Designing a small binder for a Salinicoccus formyltransferase

The target is phosphoribosylglycinamide formyltransferase 1 from Salinicoccus.

Target sequence: MYNIMMICGAGDQSNYVYNNVSKEFEISKVFIVGDGSRKTFLKRRIRKLGIFKVIGQIMFVLYTKLYLRKRSEKRIEDIQREHDLDSTEIPQGKIEHIDSVNGVRMEQALKEIGPDLVIINGTPIIKSHILDAVDAPFLNIHVGITPKYRGVHGGYWALYNADNDLAGVTTHFVDAGIDTGTVLDQNTIEVTGDDNFLTYTHLQAAAAFRNYNAIVREVLEGDAKFVPPLTDESAIWSHPALWEYVYGRVFRNVK

Starting binder: MLTKKEKKIIVLQIFIAMSFKFMFEIKRAMEKGGGDDDEYRKELEERVVKFFEEMEEKVDAVNK

Predicted starting complex, target first:
């Protein structure tokens, strides 16, 4: 019997992963990683990107929360039903909340639990000292076709760039880089007129789950199969600013 | 149907309005201290929602 541990953020995407894996495997422990200091995070982002870009990103977050979310609920429910995505919350008895994926508690837990596989969803970058705390692989579903759509919102950015053949999802081993680990699977998504920025990640989850549990079994059995990436171009993408979204709506026909 | 030049002007107008209006509203909200006055927060949210509704109307009109 294999010992599987999960490290994730809160939300539907993590619930999907947990519930899908739990159809065939036991996940013994789930760590939900907190957001950390908002002020420190914003200072770093402003230094890296400049205050003007960061304001635009905040405006887009507000747009998604206050306007787009309500208008996306029906399509998300349709995707969930059509693709059997289960958003049932992870059982509280399995959850430990943790402040940092890179802190002392995480390193201690990995050494004490000694998992055979660590499943990742929606965490900050995991540093080498955490990855090296166990011999087990770390497996992630990234919402983009790597290496061209590394970073965040890879489905959206692929559509933004008219790269529809690269709008999709990647299952990969985690290394110290940003979405640079060995690829085990890549799948494209089919986008409809009812889809938008908030629905792509649900389509991406559905596409990944067609093969995910078979991949998990192969990894656990020592038979992981690697695939060449669909593209050799490499880029990292950040969260959209509101004006990038408006430009996309007007000139790129992407929402 | 709007021309490409007309579309560019509308996008620029939206950029300008968003840059000034949101900067002032975000700054004011941050100075308020994060929720000590529910009526102020509700009014700000309503203004922001209305702005997004107007933005969407302009964006939709561009594609007709």
């Amino acid at each position: 019997m294999y010992n599987i541990m999960m490290i994730c953020g809160a939300g539907d995407q993590s619930n999907y992963v947990y519930n899908n894996v739990s159809k065939e495997f036991e996940i013994s422990k789930v760590f939900i990683v907190g957001d950390g200091s908002r002020k420190t995070f914003l200072k770093r982002r402003i230094r890296k990107l400049g205050i003007f870009k960061v304001i635009g990103q905040i405006m887009f977050v507000l747009y998604t929360k206050l306007y787009l979310r309500k208008r996306s609920e029906k399509r998300i429910e349709d995707i969930q039903r059509e693709h059997d995505l289960d958003s049932t919350e992870i059982p509280q008895g399995k959850i430990e909340h943790i402040d940092s994926v890179n802190g002392v508690r995480m390193e201690q837990a990995l050494k004490e639990i000694g998992p055979d596989l660590v499943i990742i969803n929606g965490t900050p970058i995991i540093k080498s000292h955490i990855l090296d705390a166990v011999d087990a692989p770390f497996l992630n579903i990234h919402v983009g076709i790597t290496p061209k759509y590394r970073g965040v919102h890879g489905g959206y950015w692929a559509l933004y760039n008219a790269d529809n053949d690269l709008a999709g999802v990647t299952t990969h081993f985690v290394d110290a880089g940003i979405d640079t680990g060995t690829v085990l699977d890549q799948n494209t998504i089919e986008v409809t007129g009812d889809d938008n920025f908030l629905t792509y990640t649900h389509l991406q989850a559905a596409a990944a789950f067609r093969n995910y549990n078979a991949i998990v079994r192969e990894v656990l059995e020592g038979d992981a199969k690697f695939v060449p990436p669909l593209t050799d171009e490499s880029a990292i993408w950040s969260h959209p600013a509101l004006w990038e979204y408006v430009y996309g709506r007007v000139f790129r026909n992407v929402k | 149907m709007l021309t490409k030049k007309e579309k560019k002007i509308i996008v620029l107008q939206i950029f300008i309005a968003m840059s000034f209006k949101f900067m002032f509203e975000i700054k004011r909200a941050m100075e308020k201290g994060g929720g000590d006055d529910d009526e102020y927060r509700k009014e700000l949210e309503e203004r922001v929602v209305k702005f997004f509704e107007e933005m969407e109307e302009k964006v939709d009109a561009v594609n007709k």

All structures and changes in binding here are computed, not measured.

First, Phe22Met/Phe52Trp/Glu53Asn and binding to the target: the predicted direction is sharply downward. In the starting design, binder Phe22 touches target Met59, while binder Phe52 lies against Leu62, Tyr63 and Tyr67, sharing the last with Glu53. The variant can't be placed reliably, so the damaging swap is unclear.

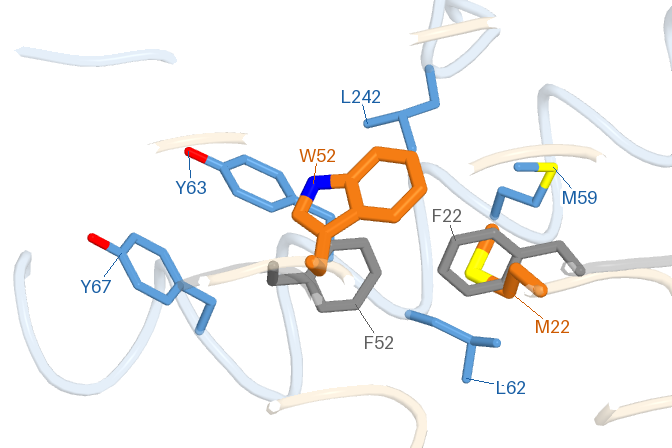
Phe52Trp and Phe22Met overlaid on the earlier pose near target Met59, Tyr63 and Tyr67, with old side chains gray, new ones orange and target residues blue. Only one of the repeated predictions is pictured each time, with dashes for its possible hydrogen bonds; the text follows the consensus of the predictions, so the two can differ.

Owing to Met55Leu/Glu56Gln/Val59Ile, the modelled complex weakens greatly, and its arrangement becomes uncertain. Binder Glu56 normally hydrogen-bonds to target Tyr63 and forms a salt bridge with Arg249. Glutamine lacks the charge for that bridge, a plausible cost, though the other swaps also alter contact residues.

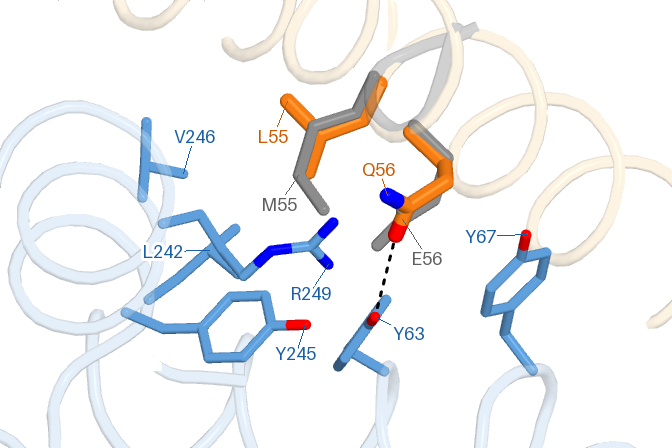
Glu56Gln and Met55Leu with target Tyr63, Leu242 and Arg249.

Predicted affinity following Glu56Lys/Asp60Phe drops far below that of the current lead, still the starting design. Both original acids pair with target Arg249. No dependable pose emerges, but removing both and bringing in a positive charge should suit an arginine poorly.

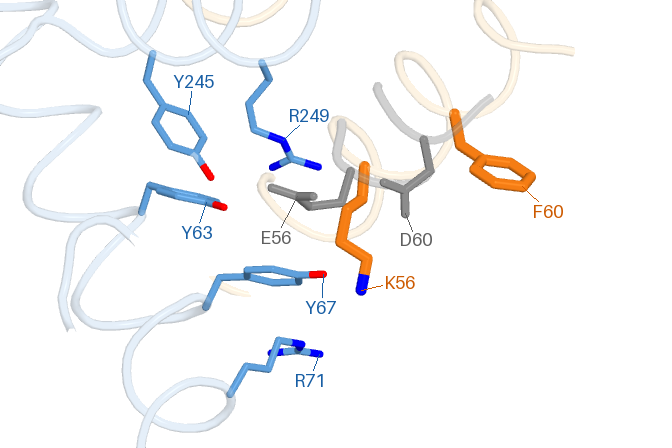
Glu56Lys and Asp60Phe overlaid on the earlier pose near target Tyr63 and Arg249.

The Met18Ser/Ser19Asn/Glu56Gln variant's predicted engagement with the target fades badly. Binder Ser19 has no steady contact to lose, but Met18 covers target Leu242, which a small, polar serine would struggle to do. Glu56 loses its charge again, and the new placement is too uncertain to separate these effects.

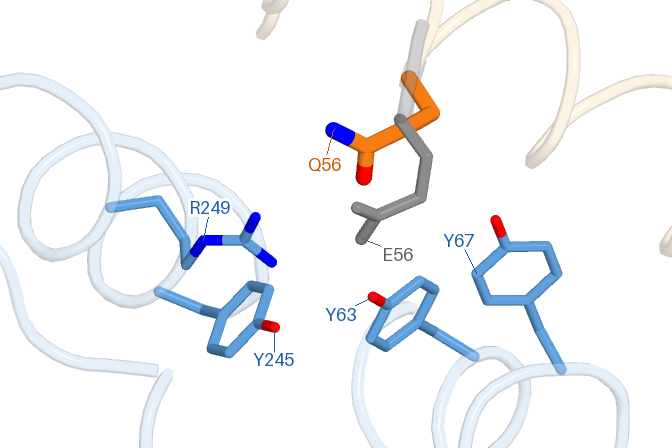
Glu56Gln with target Tyr63, Tyr67 and Arg249.

Here's my read on Val48Ala/Glu56Lys: probably a large loss in predicted affinity. Alanine offers target Leu66 less surface than valine does, and lysine reverses the charge facing Arg249. Without a trustworthy pose, I can only suspect the reversal.

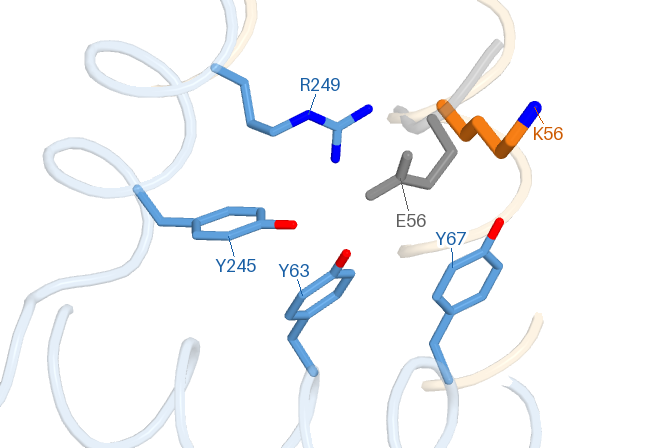
Glu56Lys overlaid on the earlier pose beside target Tyr63 and Arg249.

Val11Leu/Phe22Ala/Phe52Ala is worth a look, because it severely impairs predicted binding. Binder Val11 originally meets target Val250 and Phe251, and the two phenylalanines cover Met59, Leu62, Tyr63 and Tyr67. Stripping both rings plausibly leaves too little nonpolar contact, and no clear pose survives.

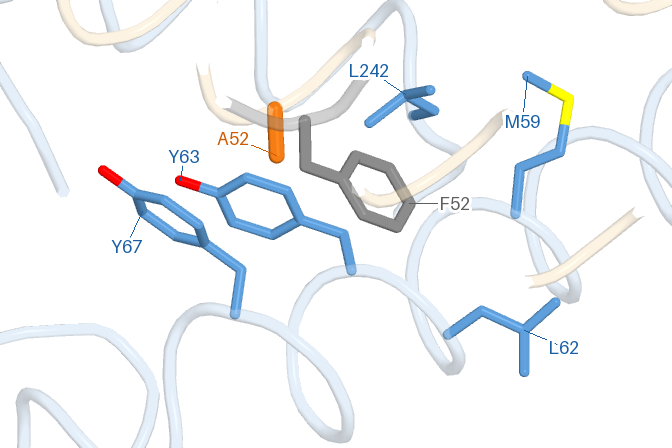
Phe52Ala with target Leu62, Tyr63 and Tyr67.

For Met18Val/Ser19Ile/Phe52Val, computed binding heads steeply downward, again without a credible placement. Valine is hydrophobic, but may be too short to replace Met18 against target Leu242 or Phe52 against the tyrosines. All three replacements also branch at the beta carbon, which helices tend to disfavor.

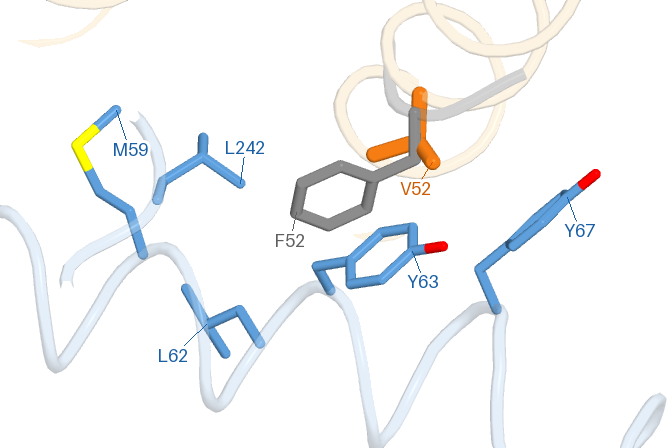
Phe52Val with target Leu62, Tyr63 and Tyr67.

With Lys5Glu/Leu12Val/Val59Ile, the predicted complex strengthens greatly, and this becomes the current lead. Binder Val59 touched only target Arg249, whereas the larger isoleucine also reaches Val246 and Val250. Positions 5 and 12 had no steady contacts, but Glu5 now meets target Phe251, and Val12 meets Val246 and Tyr247.

On the binder's first helix, Lys8 and Ile9 pick up contacts at target Val250 and Phe251 as Lys7 and Val11 give some up. Better packing here may explain the gain, but no swap earns sole credit, and Val59Ile also appeared in an earlier loser.

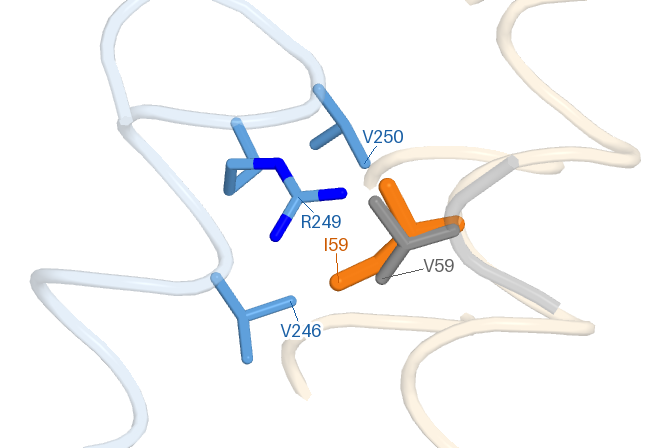
Val59Ile with target Val246, Arg249 and Val250.

Against that new lead, predicted affinity following Ser19Val/Phe20Val/Phe52Ser decreases. Binder position 20 loses the target's Phe52, Ile55 and Trp243, and Val19 only grazes Met59 and Trp243. Binder Ser52 keeps both target tyrosines but loses Met59, Leu62 and Leu242. Removing two rings probably thins the hydrophobic interface.

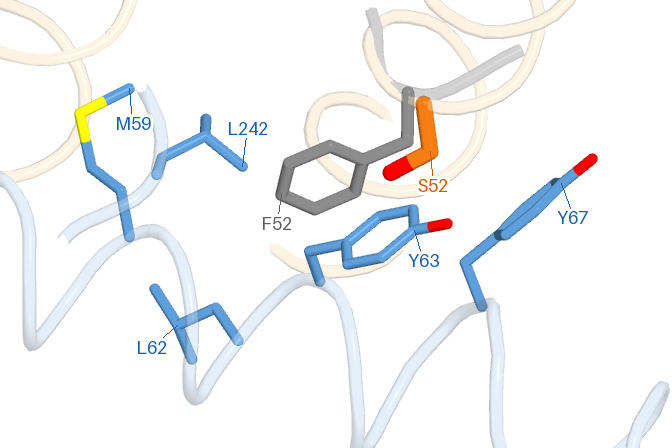
Phe52Ser with target Met59, Leu62, Tyr63, Tyr67 and Leu242.

The Phe20Val/Glu56Gln/Ile59Leu variant's modelled engagement falls off sharply. Binder Gln56 keeps the hydrogen bond to target Tyr63 but loses the Arg249 salt bridge. Leu59, the same size as isoleucine but shaped differently, misses target Val246 and Val250, and Val20 again has no steady partner. Any of these losses could contribute.

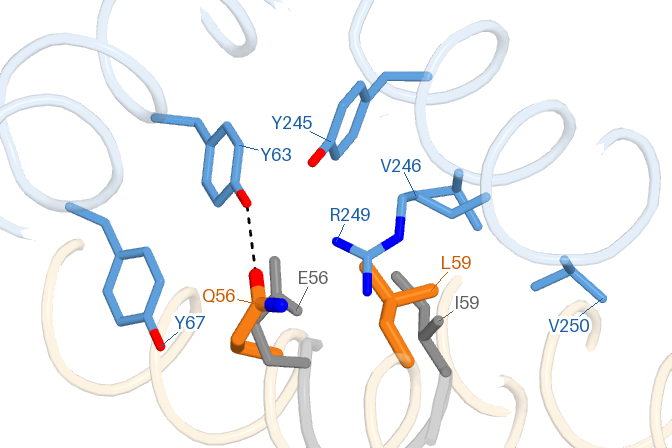
Glu56Gln and Ile59Leu with target Tyr63, Val246, Arg249 and Val250.

My read on Glu45Phe/Phe52Tyr: a predicted gain in affinity, so both swaps join the current lead. Binder position 45 loses target Leu66, and Tyr52 keeps only Tyr63 and Tyr67. Elsewhere, binder Val12 gains target Val250 and Phe15 gains Tyr63 and Leu242, while Glu5 and Ile9 slip away from Phe251. The swapped residues' own contacts don't explain the improvement, so the first helix may simply sit better.

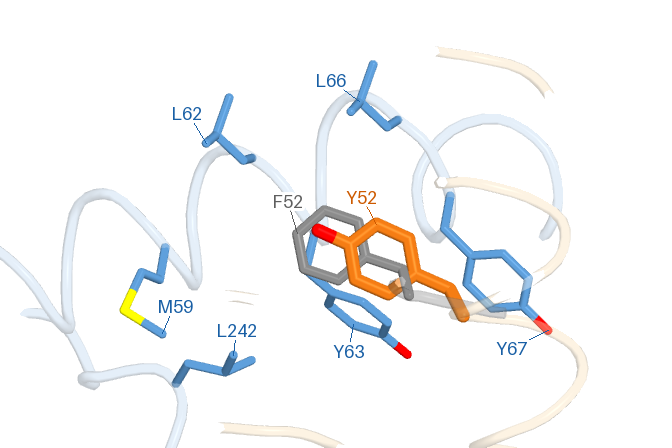
Phe52Tyr with target Leu62, Tyr63, Leu66 and Tyr67.

Val11Leu/Ile16Tyr/Gly35Leu deserves a look, because it heavily impairs computed binding. Binder Leu11 gains target Val250, but position 16 loses Trp243, perhaps because a bulky tyrosine doesn't fit where isoleucine does. Binder Phe20 and Met23 also lose target Ile55 and Ile58, respectively. Loop position 35 stays out of contact.

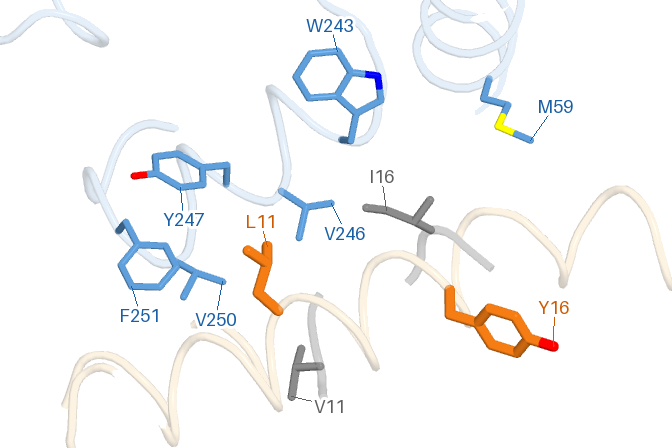
Ile16Tyr and Val11Leu with target Trp243, Val250 and Phe251.

For Ile16Tyr/Phe20Ile/Asn63Lys, the predicted direction is strongly downward. Binder position 16 loses target Trp243, position 20 loses Ile55 and Met59, and the pose shifts. Lys63 keeps asparagine's hydrogen bond to the target Arg249 backbone and adds one to Asn253, apparently too little to offset the lost packing.

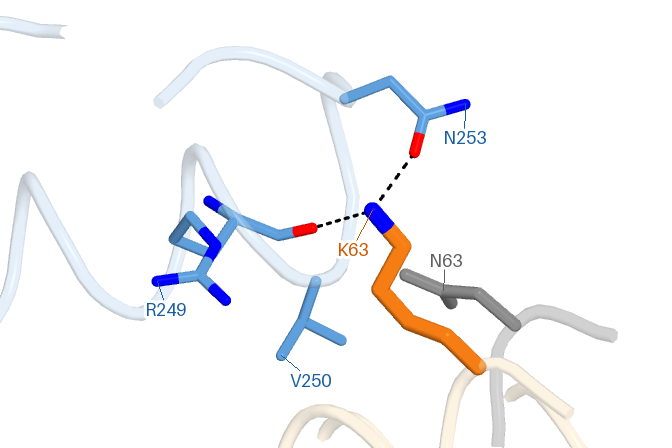
Asn63Lys with target Arg249, Val250 and Asn253.

Owing to Phe15Val/Ile16Tyr, the modelled complex weakens greatly. Binder Phe15 spans target Tyr63, Leu242 and Val246, but Val15 reaches only Trp243, which Tyr16 abandons. The binder shifts, pulling Val12 off target Val246 and Val250. These two neighbors may together set how the helix sits.

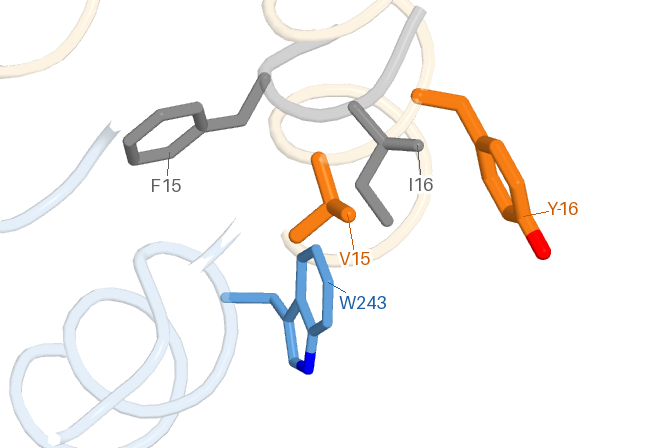
Phe15Val and Ile16Tyr near target Trp243, with the old binder overlaid on the new pose.

Predicted affinity following Ser19Met/Asn63Asp falls well below the current lead's. Binder Ser19 just brushes target Met59 and Leu242, so methionine may crowd that spot. Aspartate lacks the side-chain NH that Asn63 can donate to the target Arg249 backbone. Both explanations are tentative, since the variant has no reliable placement.

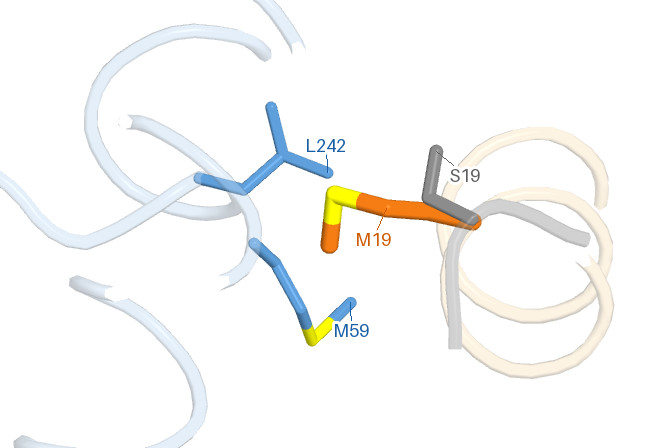
Ser19Met overlaid on the earlier pose near target Met59 and Leu242.

The Phe15Val/Ile16Tyr/Asn63Lys variant's predicted engagement also fades badly. In a shifted pose, binder Val15 touches target Trp243 and Val246, while Tyr16 finds no steady partner. Lys63 hydrogen-bonds to target Asn253 but brings its positive charge near Arg249. Adding it doesn't rescue the other two swaps.

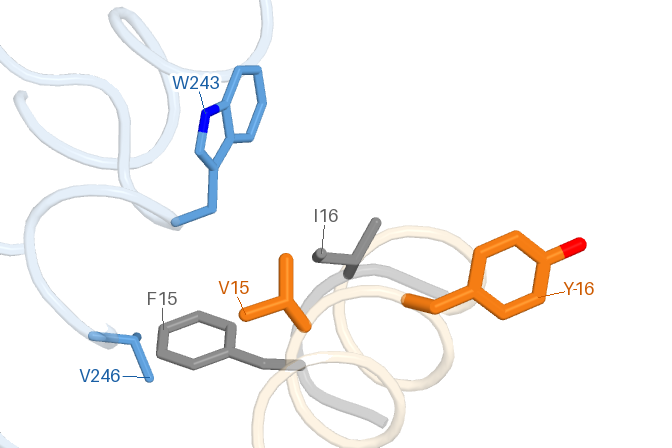
Phe15Val and Ile16Tyr near target Trp243 and Val246, with the old binder overlaid on the new pose.

My read on Ile9Thr/Phe15Val/Ile16Tyr: probably a large loss in predicted affinity. Binder position 9 gives up a faint contact with target Phe251. As before, Val15 moves to Trp243, Tyr16 loses it, and Val12 disengages. The swaps at 15 and 16 already do badly without Thr9, so they probably drive this result.

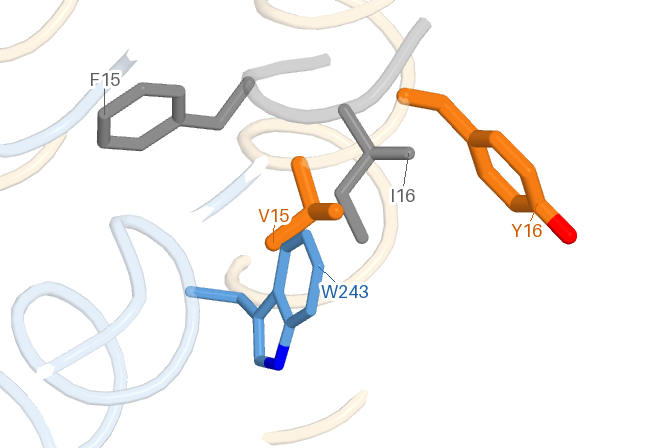
Phe15Val and Ile16Tyr near target Trp243, with the old binder overlaid on the new pose.

The best design overall carries Lys5Glu/Leu12Val/Glu45Phe/Phe52Tyr/Val59Ile. Its predicted binding is far better than the starting design's, and its interface is modelled with confidence.

Final binder: MLTKEEKKIIVVQIFIAMSFKFMFEIKRAMEKGGGDDDEYRKELFERVVKFYEEMEEKIDAVNK

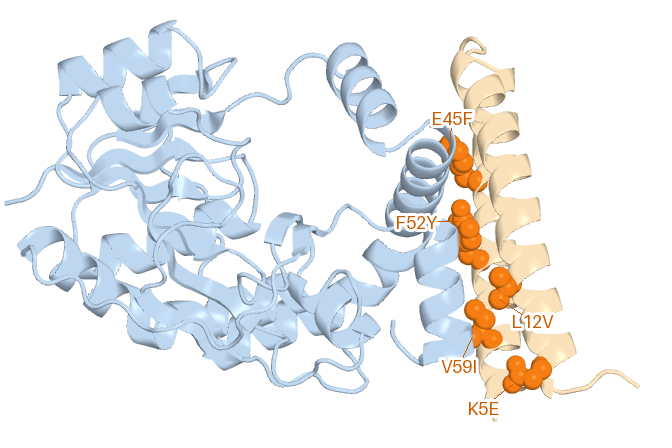
The final complex, with the target pale blue, the binder pale orange and side chains that differ from the start as orange spheres.

For this target, the predictions favor a broad hydrophobic face with a polar edge. On the binder's first helix, that means a compact Val12 against target Val246 and Val250, an aromatic Phe15 across Tyr63, Leu242 and Val246, and an aliphatic Ile16 on Trp243. Binder Phe20 and Met23 cover the patch around target Ile55 and Met59.

On the second helix, they favor a tyrosine at 52 against target Tyr63 and Tyr67, and isoleucine at 59 beside Arg249 and Val250. Binder Glu56 and Asp60 supply negative charge for target Arg249, Glu56 also hydrogen-bonds to Tyr63 and Tyr245, and Asn63 bonds to the Arg249 backbone.

The predictions argue against neutralizing or reversing Glu56, shrinking the rings at binder positions 15, 20 and 52, or placing tyrosine at 16. Every variant combines several swaps, so these preferences are inferred from recurring patterns.